The starting design is an 88-residue helical minibinder that rests its second and fourth helices against loops of a DUF4326 domain-containing protein from Bacteroides sp.

Target sequence: MVVNLRKSNYNIYIGRGSKWGNPFIIGRDGNREEVIRKYREYIMQSDLLNDLEELRGKVLGCFCKPKACHGDVLVELLKRK

Starting design: SPKELERLMKLFNRFLRAIEKESPNVLKNFVRFLNFVDESDVDAGVVEQMLKQVKKKREKKSGKMADILDDILEEFEEVVERVKKRQQ

In silico complex, binder last:
């Protein structure tokens, strides 16, 4: 699951500076929804898919929640696998 | 209050040192600092000046620390706006 790292303990930081960070910037690359869609396409074409199991069962931390973010894509992909 | 300002400055200086050293504790120190900002009645102008200092530090960084600071600054800016509205 994804938590706000200001409010909850977490295992893995998924924000920018981590390998899971979203390279797309709200404003520059679109609104929040567009940036998340771009992240989905990006991660689906990335070698990071091979690492996805690292996240299974982990609490993922970013500043994003409760707003929608790229972490939701990672959780969704874990549910499909 | 003077006690709140003193604690705020202590937390902020710890956060700045974490940036300078590129410490793995930078996020922890930021969270402690920023949560105290949300809990306190410290003047918005003081917090705005702190934000400017972090922006200057960001300009001197590259790589992973720079990327982390970009996320930190986005959060920090939102908190500063919330503090300003609270004091209007």
């Amino acid at each position: 699951m994804v938590v706000n790292l200001r409010k909850s303990n977490y295992n893995i930081y998924i924000g920018r500076g981590s390998k899971w960070g979203n390279p797309f910037i709200i404003g520059r690359d679109g609104n929040r929804e567009e940036v998340i869609r771009k992240y989905r396409e990006y991660i689906m074409q990335s070698d990071l898919l091979n690492d996805l199991e690292e996240l299974r069962g982990k609490v993922l931390g970013c500043f994003c929640k409760p707003k929608a973010c790229h972490g939701d894509v990672l959780v969704e992909l874990l549910k499909r696998k | 209050s003077p006690k709140e300002l003193e604690r705020l400055m202590k937390l902020f200086n710890r956060f700045l040192r974490a940036i300078e050293k590129e410490s793995p504790n930078v996020l922890k120190n930021f969270v402690r600092f920023l949560n105290f900002v949300d809990e306190s009645d410290v003047d918005a102008g003081v917090v705005e000046q702190m934000l400017k200092q972090v922006k200057k530090k960001r300009e001197k960084k590259s790589g992973k620390m720079a990327d982390i600071l970009d996320d930190i600054l986005e959060e920090f800016e939102e908190v500063v706006e919330r503090v300003k509205k609270r004091q209007q």

The binder's Asn35, Asp38 and Glu75 surround the target's Arg6, while its Asp71 and Glu74 pair with the target's Arg16. Leu27, Phe30 and Ile72 of the binder gather around the target's Phe63. All structures and effects on binding here come from calculation, not experiment. Each design edits the baseline, the best binder so far.

## Positions 67 and 68

What do Asp67Gln and Ile68Phe do together? Asp67 lies against the target's Arg16, and Ile68 only grazes its Tyr13, Arg16 and Gly17. Predicted binding is weaker. Gln67 still meets Arg16, Phe68 leans on Tyr13, and the binder's Leu27 gains contact with the target's Leu5. The ring may be too bulky here, though either edit could be responsible.

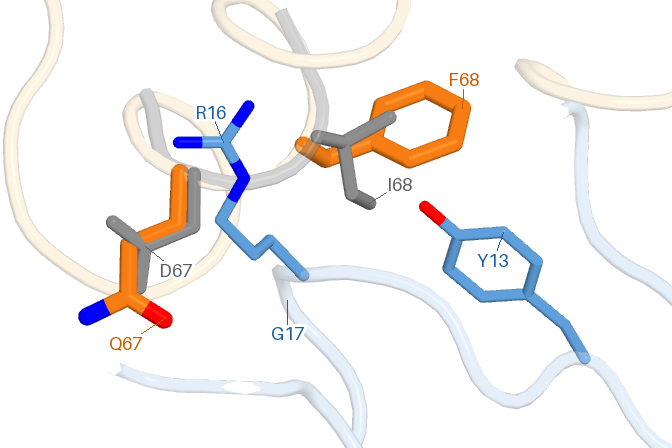
Ile68Phe and Asp67Gln near Tyr13, Arg16 and Gly17, with old side chains gray, new ones orange and target residues blue. Only one of the repeated predictions is pictured each time, with dashes for its possible hydrogen bonds; the text goes by what most predictions agree on, which may be fewer bonds.

## Position 31

Val31 touches the target's Arg6, so what follows from Val31Ser? Predicted binding is improved, and this becomes the baseline. Ser31 keeps the same contact. A small polar side chain may suit the charged arginine better, although no new hydrogen bond appears.

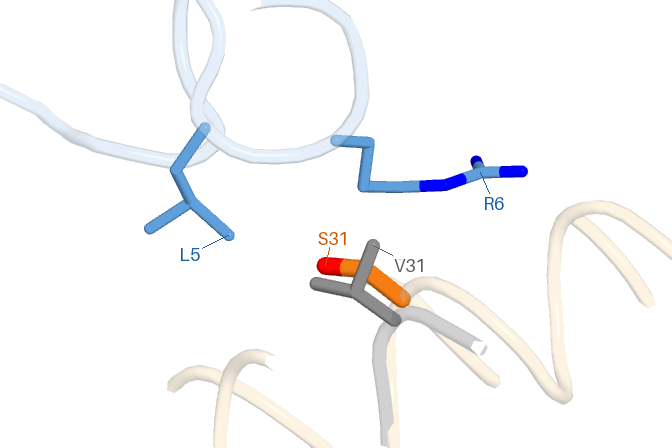
Val31Ser beside the target's Leu5 and Arg6.

## Positions 68 and 75

How does Ile68Val fare with Glu75Asn? Ile68 now shares a backbone hydrogen bond with the target's Arg16, while Glu75 touches its Phe63 and forms a salt bridge with its Arg6. The calculation disfavors the pair. Val68 keeps the backbone bond, and Asn75 still meets Phe63 but offers Arg6 only a hydrogen bond. Losing the charge pairing may cost something in this baseline.

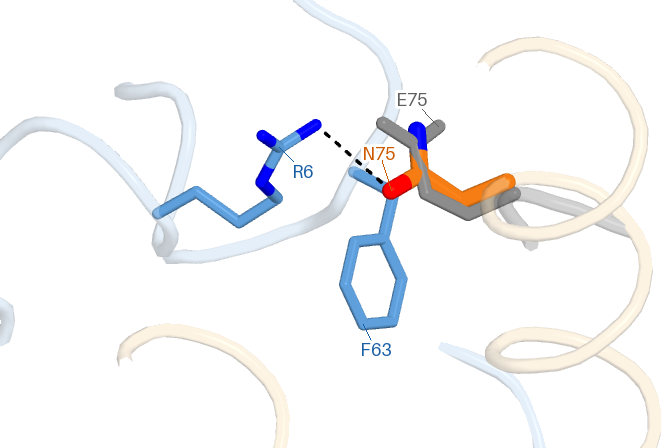
Glu75Asn with the target's Arg6 and Phe63.

## Positions 34, 64 and 67

What comes of Leu34Ile, Lys64Ala and Asp67Leu? Leu34 touches the target's Arg6 and has a backbone hydrogen bond to it, Lys64 meets its Gly17, and Asp67 its Arg16. Predicted binding is stronger, and all three edits carry forward. Ile34 keeps the packing without the bond, Ala64 stays on Gly17, and Leu67 spans both Arg16 and Gly17. Nonpolar cover for this loop may help, but no edit can be credited alone.

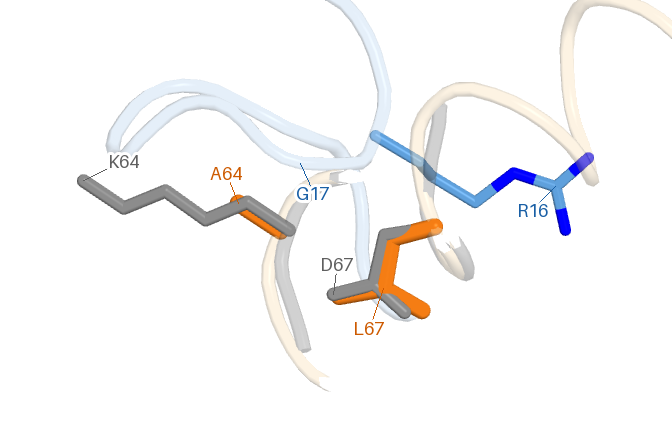
Asp67Leu and Lys64Ala by the target's Arg16 and Gly17.

## Positions 38 and 74

What if two acids change length, through Asp38Glu and Glu74Asp? They form salt bridges with the target's Arg6 and Arg16, respectively. The calculation favors this design, making it the baseline. Both bridges persist, so one or both may simply sit better at the new length.

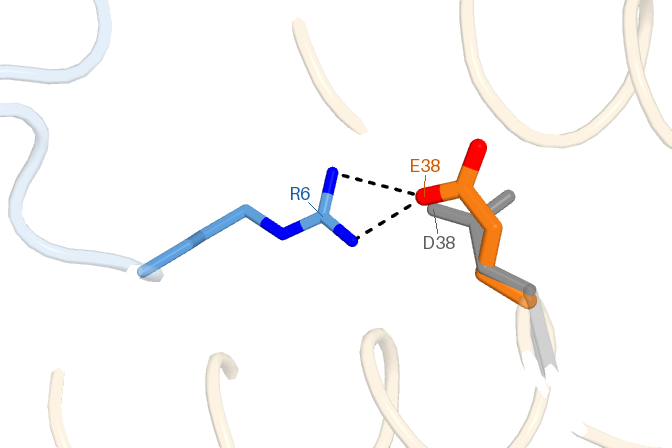
Asp38Glu and the target's Arg6.

## Position 30

What does the added hydroxyl of Phe30Tyr do where Phe30 rests on the target's Phe63? It is predicted to be deleterious. Tyr30 keeps that contact, but its polar tip may be poorly accommodated in these hydrophobic surroundings.

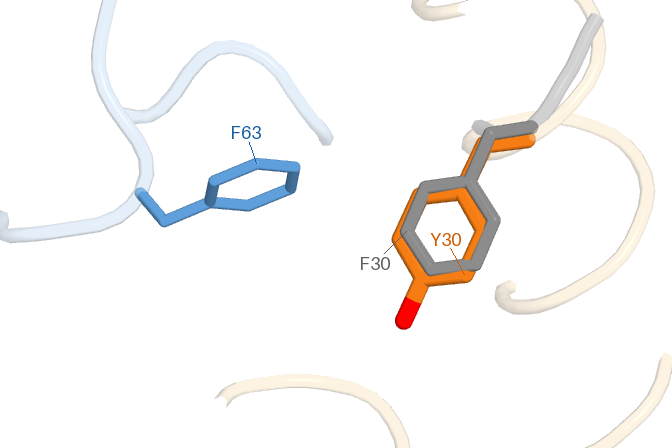
Phe30Tyr against the target's Phe63.

## Positions 30 and 68

And Phe30Tyr together with Ile68Val? Phe30 meets the target's Phe63, while Ile68 bonds to its Arg16 backbone and now rests on its Gly17. Predicted binding is much weaker. Tyr30 stays on Phe63, Val68 keeps the bond but leaves Gly17, and the binder's Leu27 picks up the target's Leu5. The hydroxyl probably contributes, but the contacts do not explain so large a drop.

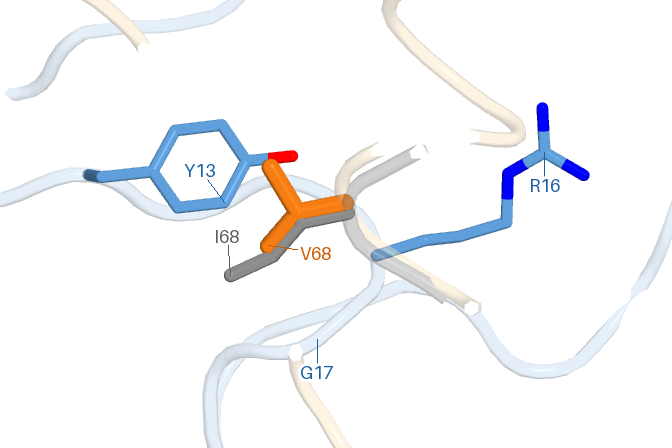
Ile68Val near the target's Tyr13, Arg16 and Gly17.

## Positions 37, 68 and 75

What happens when Val37Ala joins Ile68Val and Glu75Asn? Val37 has no lasting target contact, Ile68 meets the target's Arg16 and Gly17, and Glu75 its Arg6 and Phe63. Predicted binding is essentially unchanged, so the baseline stays. Ala37 remains off the interface, Val68 loses Gly17, and Asn75 trades the salt bridge for a hydrogen bond. Perhaps Glu38, now in the baseline, makes that bridge less important.

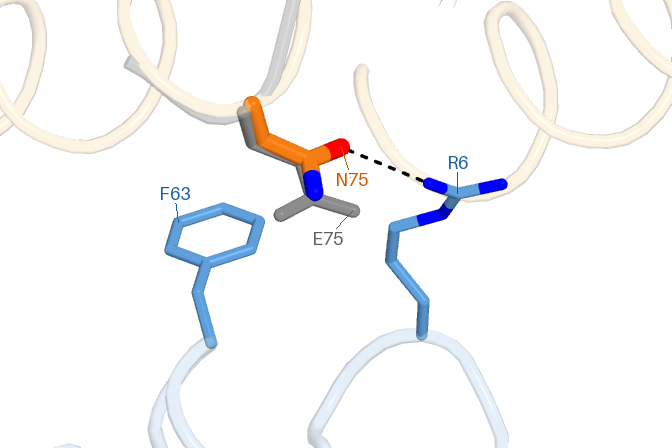
Glu75Asn beside the target's Arg6 and Phe63.

## Positions 68, 75 and 82

How do Ile68Val and Glu75Asn behave with Arg82Lys? Ile68 and Glu75 start with those same contacts, and Arg82 puts a positive charge near the target's Arg6. The combination is predicted to be neutral. Val68 and Asn75 behave as before, and Lys82 makes no lasting contact. Relief of repulsion could offset a loss, though the previous design held level without it.

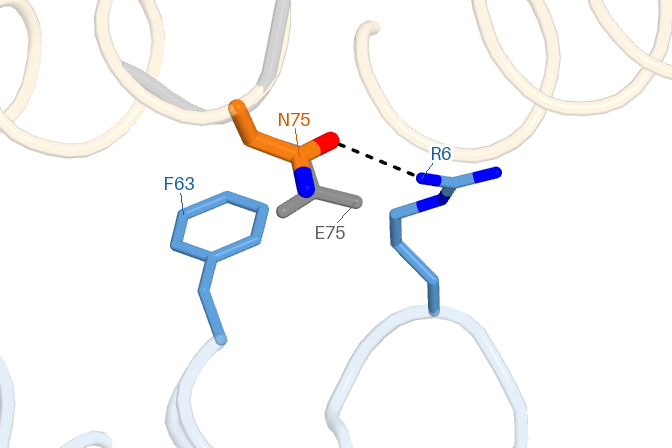
Glu75Asn near the target's Arg6 and Phe63.

## Positions 35 and 74

What about two aromatics, Asn35Tyr and Asp74Trp? Asn35 makes hydrogen bonds with the target's Arg6, including its backbone, and Asp74 pairs with its Arg16. The calculation strongly disfavors the design. It yields no reliable bound arrangement, so new contacts cannot be read. Replacing polar partners of both arginines with bulky rings plausibly disrupts the fit.

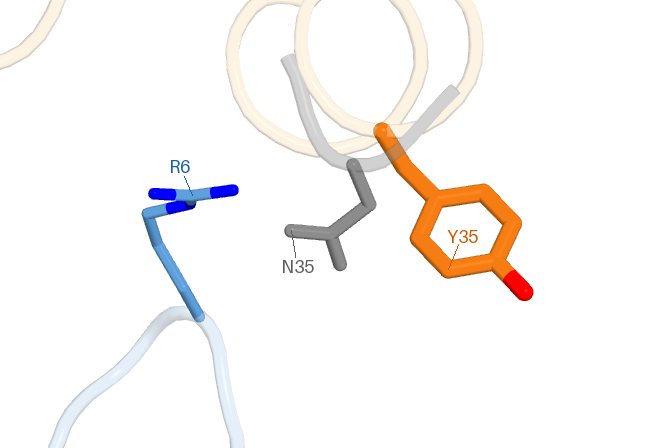
Asn35Tyr and the target's Arg6.

## Position 68

What does Ile68Val do alone, given that Ile68 meets the target's Arg16 backbone and Gly17? Predicted binding hardly changes, and Ile68 stays. Valine gives up Gly17 but keeps the backbone bond, suggesting that the extra carbon matters little.

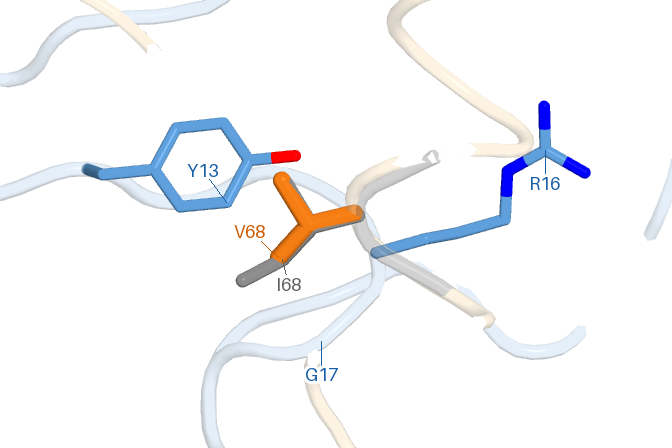
Ile68Val with the target's Tyr13, Arg16 and Gly17.

## Position 79

Val79 only brushes the target's Arg6, so how does Val79Trp fare? Predicted binding is sharply reduced. Trp79 does lie against Arg6, but the binder's Ala64 loses the target's Gly17. The large ring may shift the helix, loosening its other end.

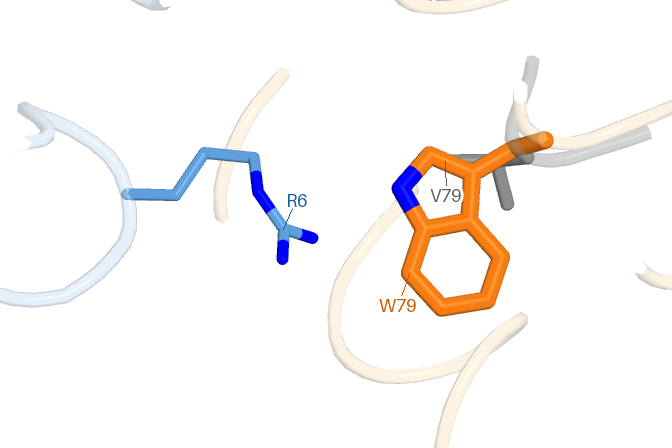
Val79Trp beside the target's Arg6.

## Positions 16 and 57

Do Leu16Ile and Lys57Leu matter, in the binder's first and third helices? Neither original residue has a steady target contact. The edits are predicted to be neutral and are not kept. Their replacements also stay clear of the target, which likely explains this.

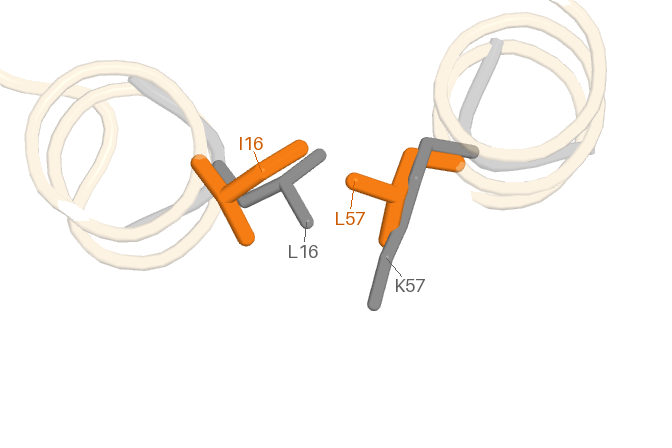
Leu16Ile and Lys57Leu, with no target residue close enough to draw.

## Position 35

What does one more methylene do in Asn35Gln? Asn35 has two hydrogen bonds with the target's Arg6, one to its backbone. Predicted binding is far weaker. Gln35 still bonds to Arg6 but loses the backbone, and the binder's Ser31 loses contact too. The shorter amide seems to have just the reach this loop requires.

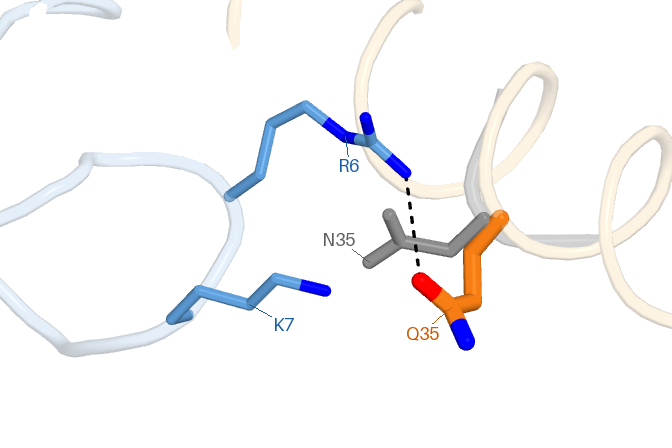
Asn35Gln near the target's Arg6 and Lys7.

## Positions 4 and 68

What results from Glu4Asp with Ile68Val? Glu4 has no lasting target contact, while Ile68 meets the target's Arg16 and Gly17. Predicted binding stays about level, and the baseline stands. Asp4 remains off the interface and Val68 keeps only its backbone bond, consistent with valine's neutrality alone.

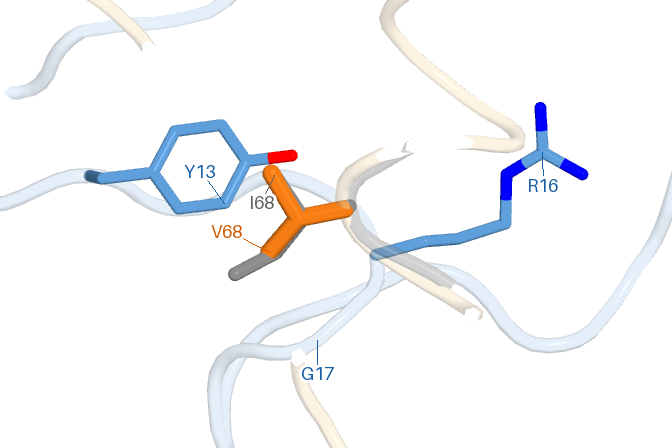
Ile68Val by the target's Tyr13, Arg16 and Gly17.

## Positions 30, 56 and 68

How about Phe30Tyr, Lys56Arg and Ile68Val? Phe30 touches the target's Phe63, Ile68 its Arg16 and Gly17, and Lys56 nothing steadily. Predicted binding is reduced. Tyr30 keeps Phe63, Arg56 stays away, and Val68 loses Gly17. Tyrosine is the likeliest cause, since it is also disfavored alone.

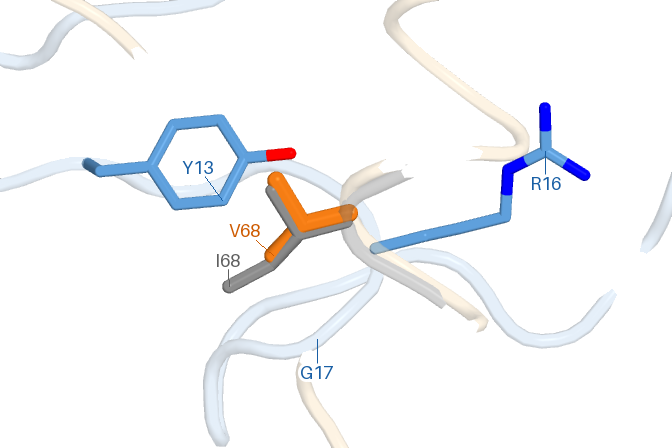
Ile68Val alongside the target's Tyr13, Arg16 and Gly17.

## Positions 30 and 71

What follows from Phe30Leu and Asp71Gly? Both original residues touch the target's Phe63, and Asp71 also bonds to its Tyr13 and Arg16 backbone and forms a salt bridge with Arg16. The pair is predicted to be highly deleterious. Leu30 still meets Phe63, but Gly71 merely skims Arg16 and Phe63, and the binder's Ile68 loses its backbone bond. Dismantling this polar network probably dominates, though neither edit is tested alone.

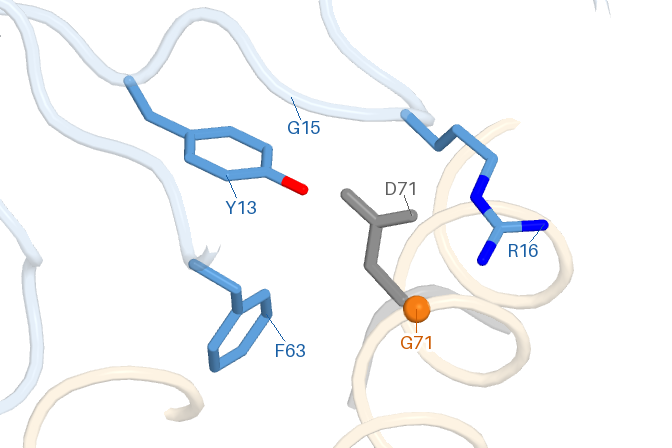
Asp71Gly among the target's Tyr13, Gly15, Arg16 and Phe63.

## Positions 64 and 75

What do Ala64Gly and Glu75Pro do in the fourth helix? Ala64 rests on the target's Gly17, and Glu75 engages its Arg6 and Phe63. Predicted binding is greatly reduced. Gly64 scarcely reaches Gly17, and Pro75 keeps only Phe63. Both residues tend to destabilize helices, which may compound the lost contacts.

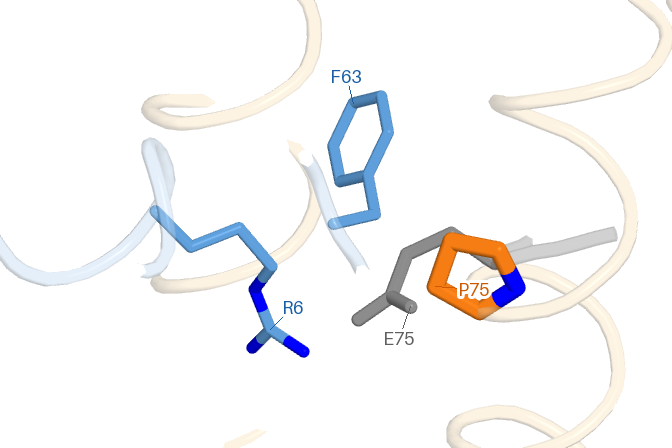
Glu75Pro with the target's Arg6 and Phe63.

## Position 61

What does Lys61Phe do in a binder loop with no steady target contact? Predicted binding is about the same, and the edit is dropped. Phe61 finds no lasting partner either, so its ring presumably adds nothing to the interface.

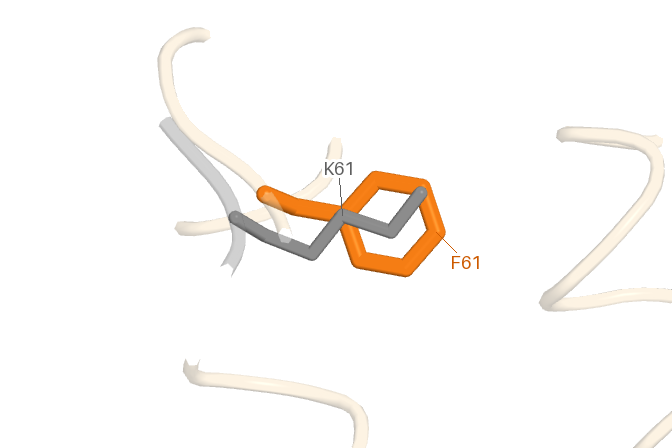
Lys61Phe, with no target residue near enough to draw.

## What the target wants

The best design carries Val31Ser, Leu34Ile, Asp38Glu, Lys64Ala, Asp67Leu and Glu74Asp. Its modelled interface is confident, and its predicted binding is much stronger than that of the start.

Final design: SPKELERLMKLFNRFLRAIEKESPNVLKNFSRFINFVEESDVDAGVVEQMLKQVKKKREKKSGAMALILDDILDEFEEVVERVKKRQQ

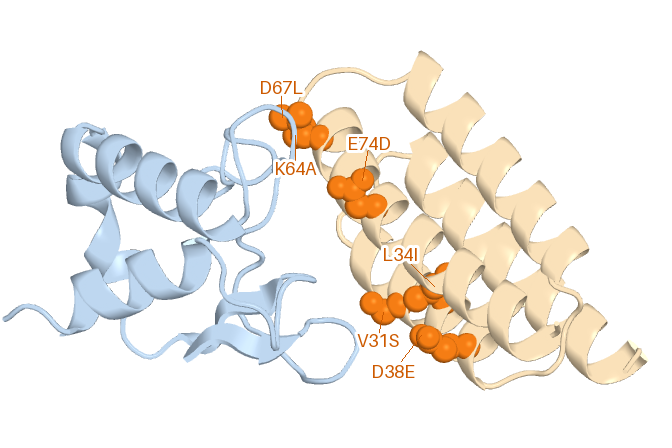
The final complex, with the target pale blue, the binder pale orange and side chains that differ from the start as orange spheres.

Around the target's Arg6, the predictions favor small, polar Ser31, the short amide of Asn35 and acidic Glu38, with Ile34 alongside. Glu75 adds another salt bridge, though asparagine is tolerated there in later combinations. At the target's Arg16 and Gly17, they favor acidic Asp71 and Asp74 beside nonpolar Ala64, Leu67 and Ile68, where valine also serves. The target's Phe63 sits against hydrophobic Leu27, Phe30 and Ile72. Several of these preferences rest on grouped edits, and positions 27 and 72 are never varied.

The predictions argue against a hydroxyl at binder position 30, a longer amide at 35 and tryptophan at 79. With less certainty about the individual edits, they also disfavor aromatics at 35, 68 and 74, and glycine or proline along the contact face of the fourth helix.